# Recognition of a thermonuclease family protein by a nanobody

The starting design was a 120-residue nanobody directed at a thermonuclease family protein from Alphaproteobacteria. All structures and binding outcomes described here were computed, not measured. Residues are numbered sequentially along each chain, without an antibody numbering scheme.

Target sequence: MTRALTALGLLLALGASACAQSLRVIDGDTVSVRGEAVRIVGLDAPEIHGRCPAESRLARQAQARLAELLAGGATITRRGRDRYGRGLAIVQDAEGRDVAQVMISEGLARPYDGRGRRAGWC

Starting nanobody: QVQLQESGGGSVQAGGSLRLSCVASGSISSIDSTDWYRQAPGKQRELVAGIFSDGSTRYGDFVKGRFTISRDNAKNTVYLQMDSLKPEDTAVYYCAALVQLSPDRFKVYWGHGTQVTVSS

The nanobody laid its CDR3 alongside a target strand, pairing the backbones of D104, F106 and V108 with those of target R78, I76 and A74. Nearby, framework residues R45 and W110 met target A71 and G72. A second patch surrounded target A20, Q21 and S22, which were engaged by binder D35, Y37, L47 and R58, while binder F52 and L98 rested against target R34. Each design below was compared with the baseline, the best design up to that point, and all edits were made in the nanobody.

1. With D32H in CDR1, predicted binding went down. D32 had made no lasting contact with the target, and the variant could not be placed reliably, so the contacts offered no explanation. The starting design remained the baseline.

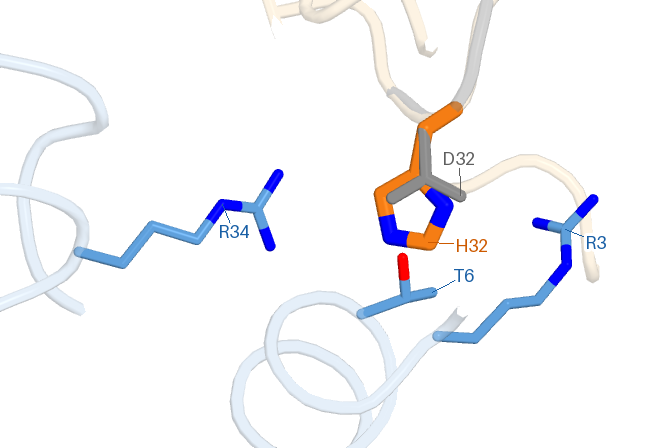
D32H overlaid on the earlier pose near target R3, T6 and R34, with the old side chain gray, the new one orange and target residues blue. Only one of the repeated predictions is pictured each time, with dashes for its possible hydrogen bonds; a bond that most other predictions lack is treated as absent in the text.

2. Introduced together, S53E and Y59W in CDR2 and P103H and K107Y in CDR3 gave a predicted affinity that was severely compromised. Of the original residues only K107 had reached the target, grazing A74 and T75. No dependable pose emerged and no single edit could be blamed. All four were discarded.

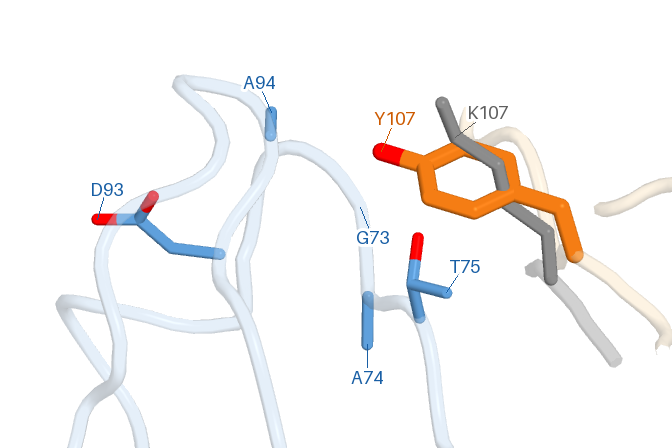
K107Y overlaid on the earlier pose, beside target A74 and T75.

3. F106E in CDR3 was expected to strengthen the complex greatly. The phenylalanine had leaned on target V33 and I76. Glutamate gave up that packing, kept the backbone hydrogen bond to I76 and formed a salt bridge with target R78, and the pose shifted. Pairing with the arginine was apparently worth more than the hydrophobic contact, although the shift may have contributed. This design became the baseline.

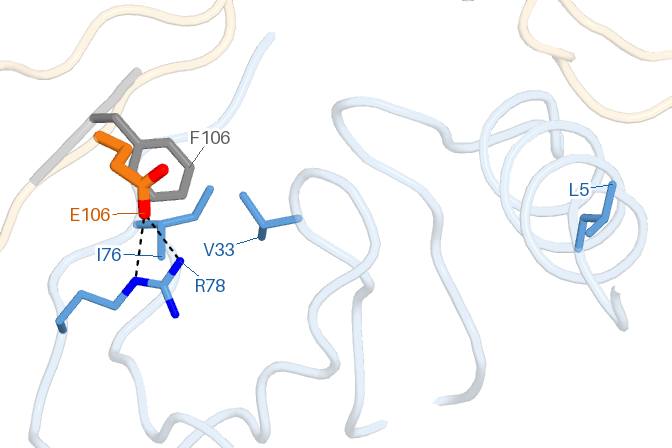
F106E with target V33, I76 and R78.

4. When CDR3 took on D104Y, predicted engagement was impaired. The backbone hydrogen bond to target R78 survived, and the tyrosine added packing against that residue. The loss of a negative charge near the arginine may have outweighed the new contact. D104 was retained.

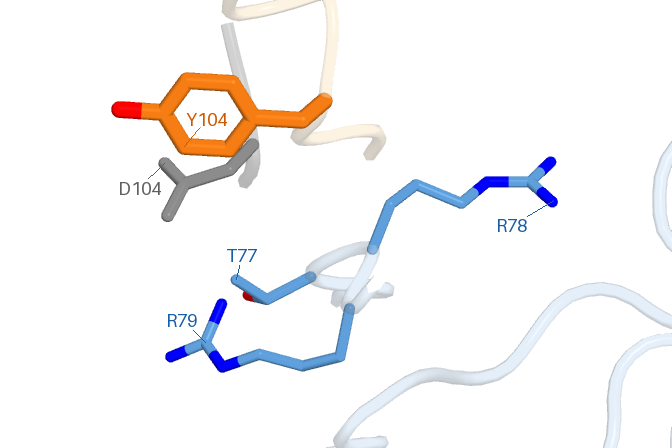
D104Y beside target T77, R78 and R79.

5. R105T in CDR3 was expected to leave affinity essentially intact. The arginine had lain across target T75 and T77, whereas the shorter threonine only brushed T75, I76 and T77. That packing seemed to contribute little, and the baseline stood.

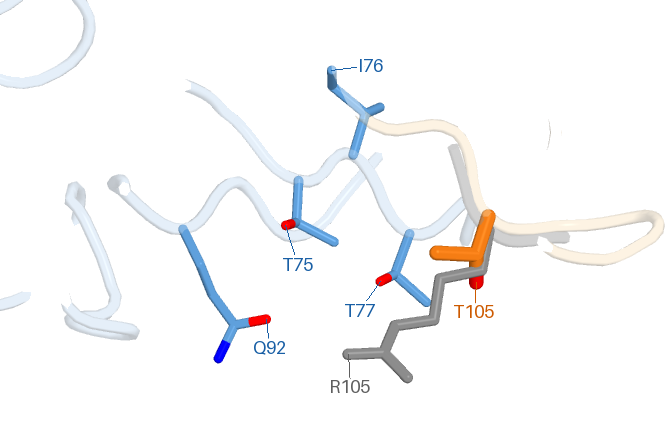
R105T opposite target T75, I76 and T77.

6. With I28T and S33A in CDR1 and Q100R and R105T in CDR3, binding was predicted to be better. Position 28 stayed clear of the target, position 33 still skimmed target S22, and T105 again made only light contact with the strand. R100 placed a positive charge near target R34, ordinarily an unfavorable arrangement. The contacts did not account for the gain, but all four edits passed into the baseline.

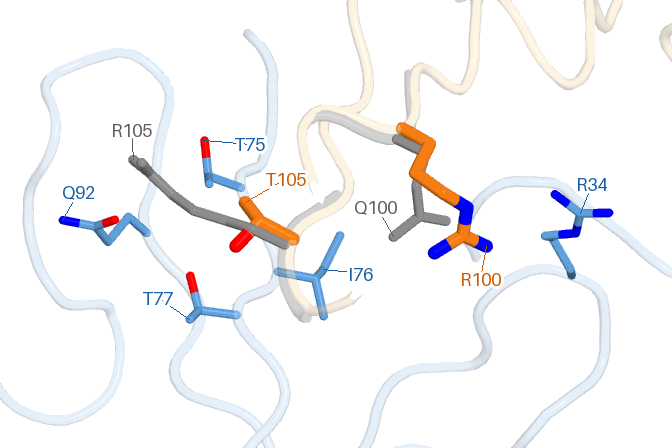
R105T and Q100R with target R34 and T75 to T77.

7. Under the combination of D35E, R58G, L98F and K107E, predicted binding fell sharply. E35 still hydrogen-bonded to target S22 but no longer to its backbone. Glycine at 58 surrendered the arginine's bonds to target A20 and S22, F98 packed on S22 instead of R34, and binder Y37 lost its bond to the backbone of target L23. New packing of E107 on target T75 and a salt bridge from E106 to target R34 did not compensate. Disruption of the hydrogen bonds around S22 was a plausible cause, though no edit was isolated. The set was dropped.

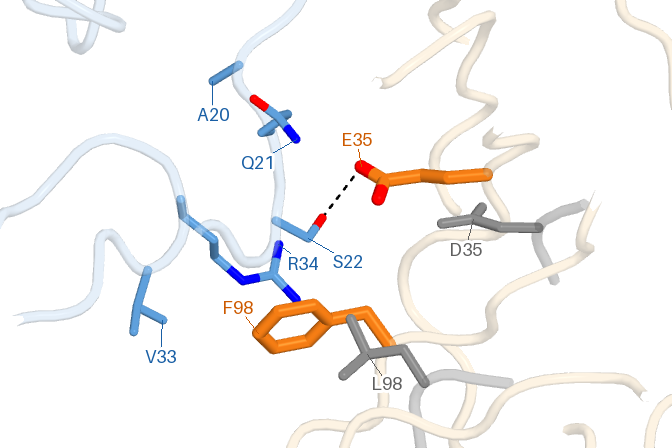
L98F and D35E with target A20, Q21, S22, V33 and R34.

8. The reversion T105R gave a predicted affinity that was conserved. Arginine regained its packing on target T75, and binder D104 came to rest against target R78. Position 105 had now proved indifferent in both directions, suggesting that the gain in design 6 arose among the other three edits. T105 stayed.

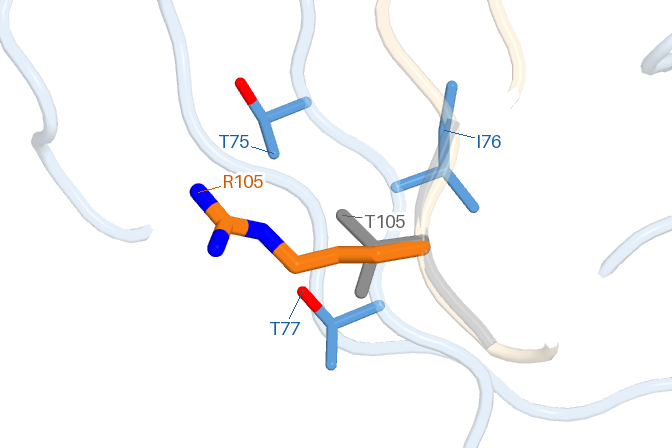
T105R alongside target T75, I76 and T77.

9. R58D in CDR2 was expected to leave the complex about as stable as before. The arginine had packed on target A20 and hydrogen-bonded to its backbone and to S22, while aspartate scarcely reached A20. Those bonds appeared dispensable, perhaps because polar groups must give up water to form them. The edit was not adopted.

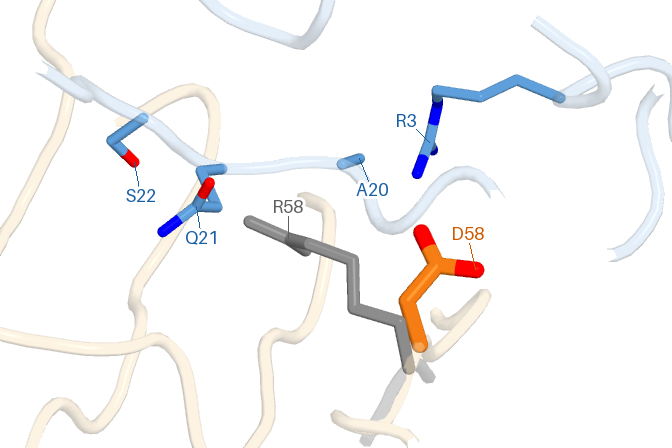
R58D near target A20, Q21 and S22.

10. When the binder took on D32I, R58S, L98K and V108E, its predicted engagement was badly impaired. The original residues had touched target R34 (L98, and D32 faintly), A20 and S22 (R58), and L23 and A74 (V108). The variant had no trustworthy pose. A lysine beside R34 and a glutamate against hydrophobic L23 were both chemically suspect, but their effects could not be separated. The baseline was unchanged.

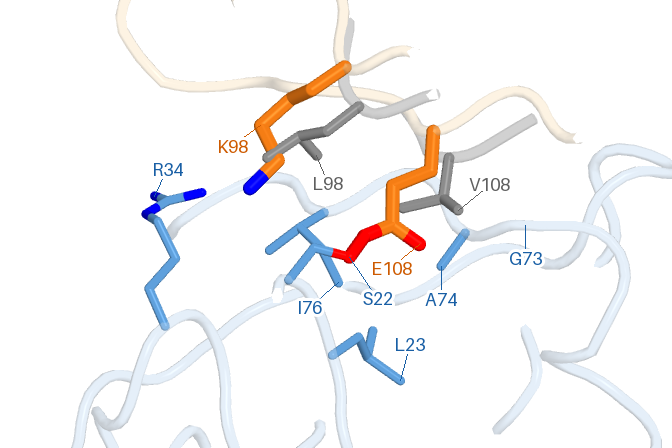
V108E and L98K with target S22, L23, R34 and A74.

11. F52E in CDR2 was expected to leave affinity much as it was. Packing on target R34 gave way to a salt bridge with it, while binder R58 lost its bond to the backbone of target A20 and picked up contact with S17. Gains and losses may have canceled, and the edit was set aside.

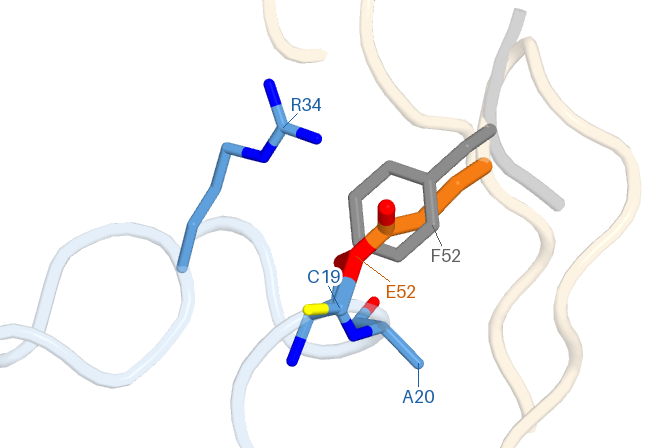
F52E with target C19, A20 and R34.

12. With D104E, binding was predicted to be comparable. Like the tyrosine of design 4, glutamate kept the backbone bond to target R78 and added packing on it, but it also preserved the negative charge. The comparison suggested that charge mattered more here than contact area. D104 remained.

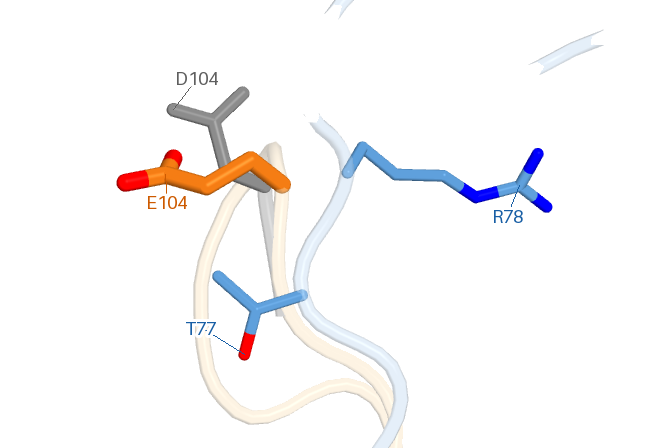
D104E beside target T77 and R78.

13. On introduction of A33Y, R58N, L98D and R100Y, predicted binding dropped steeply. The pose moved, and positions 33 and 58 lost touch with the target. D98 replaced leucine's packing on target R34 with a salt bridge, Y100 left the vicinity of R34 for target M1, and binder T105 and K107 settled on the strand. However, binder D35 and Y37 lost their bonds to the backbones of target S22 and L23, and L47 left target Q21. As in design 7, loosening of this patch may have been the cost. None of the edits was kept.

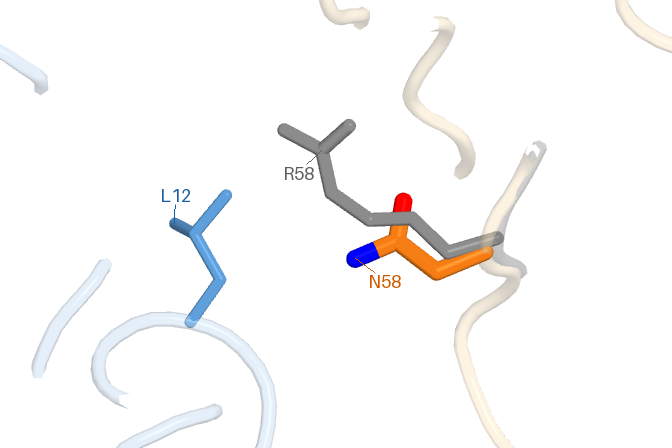
R58N and target L12, with the earlier binder overlaid on the new pose.

14. F52Y gave a predicted affinity that was little changed. The ring still lay against target R34, and the tyrosine added a hydrogen bond to the backbone of target A20. The extra bond brought no evident benefit, and the baseline held.

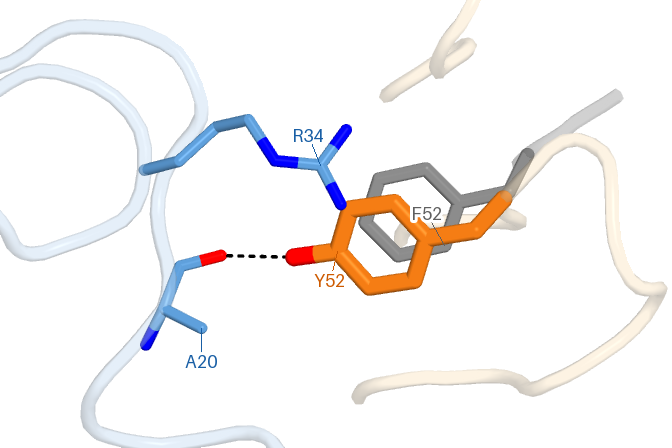
F52Y with target A20 and R34.

15. F52S was expected to strengthen the complex. Serine gave up the packing on target R34 and made no persistent contact of its own, so the contacts alone did not explain the result. Since phenylalanine, tyrosine and glutamate had all reached R34 and fared alike, a small residue may have relieved crowding there. S52 entered the baseline.

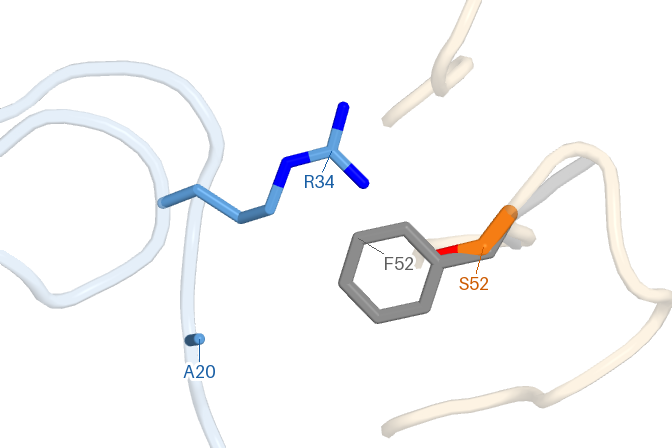
F52S with target A20 and R34.

16. When the binder took on R58W, predicted engagement was enhanced. In this baseline the arginine had bonded to and packed on target A20 alone. Tryptophan spread across target S17, A20, Q21 and R34, while binder A33 closed on R34 and D35 on Q21 and S22. Given the neutral exchange for aspartate earlier, broad packing seemed more valuable here than either charge, possibly helped by the room left at position 52. W58 was carried forward.

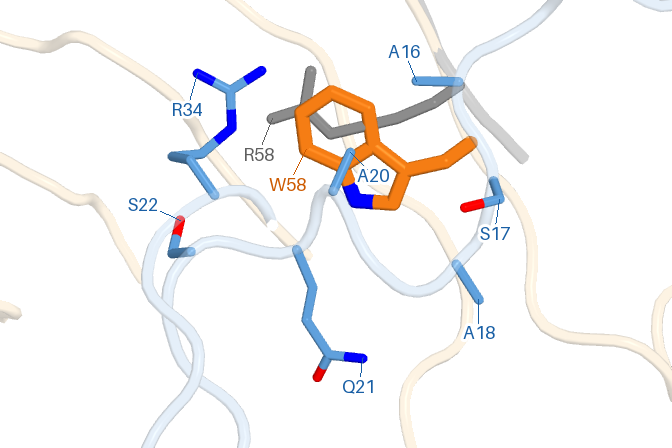
R58W among target S17, A20, Q21, S22 and R34.

17. K107W in CDR3 was expected to lower affinity markedly. Lysine had only grazed target A74 and T75, whereas tryptophan packed on T75 and hydrogen-bonded to it. Elsewhere, binder R100 came close to the like-charged target R78. The bulky ring may have disturbed the loop, as the added contacts could not explain the loss. K107 was retained.

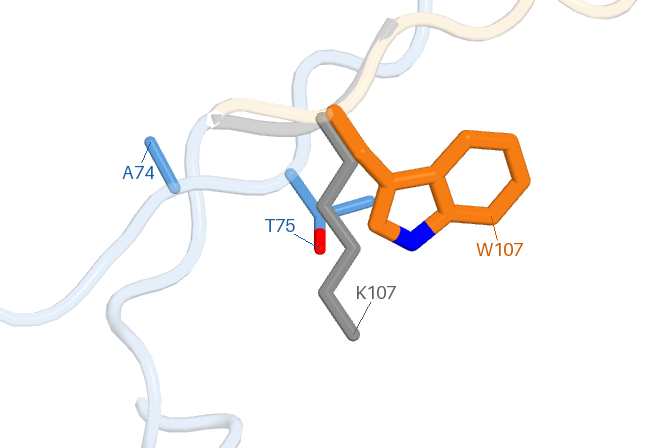
K107W beside target A74 and T75.

The best design overall was design 16, carrying I28T, S33A, F52S, R58W, Q100R, R105T and F106E. Its interface was modeled with confidence, and it was predicted to bind far better than the starting nanobody.

Final nanobody: QVQLQESGGGSVQAGGSLRLSCVASGSTSSIDATDWYRQAPGKQRELVAGISSDGSTWYGDFVKGRFTISRDNAKNTVYLQMDSLKPEDTAVYYCAALVRLSPDTEKVYWGHGTQVTVSS

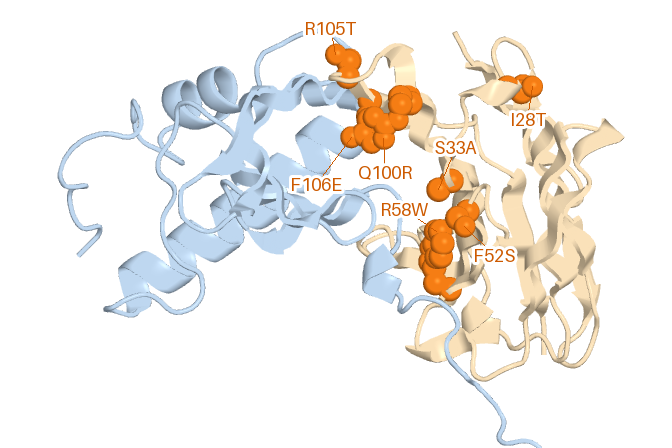
The final complex, with the target pale blue, the binder pale orange and the side chains that differ from the start as orange spheres.

For this target, the predictions favored a CDR3 paired through its backbone at 104, 106 and 108 with the target strand from A74 to R78. Acidic side chains suited the R78 end, with glutamate at 106 and aspartate or glutamate at 104, while position 105 accepted arginine or threonine. At the second patch, they favored tryptophan at 58 over target S17, A20, Q21 and R34, with a small serine at 52. The best design also preserved the bonds from binder D35 and Y37 to target Q21, S22 and L23, the hydrophobic contacts of L47, L98 and V108, and the hold of R45 and W110 on target A71.

The predictions disfavored tryptophan at 107, tyrosine at 104, histidine at 32 and combinations that loosened the bonds around target S22. Every combination that replaced L98 also fared poorly, although that position was never tested alone. Salt bridges to target R34 accompanied no predicted gain, whereas the one to R78 came with a large one.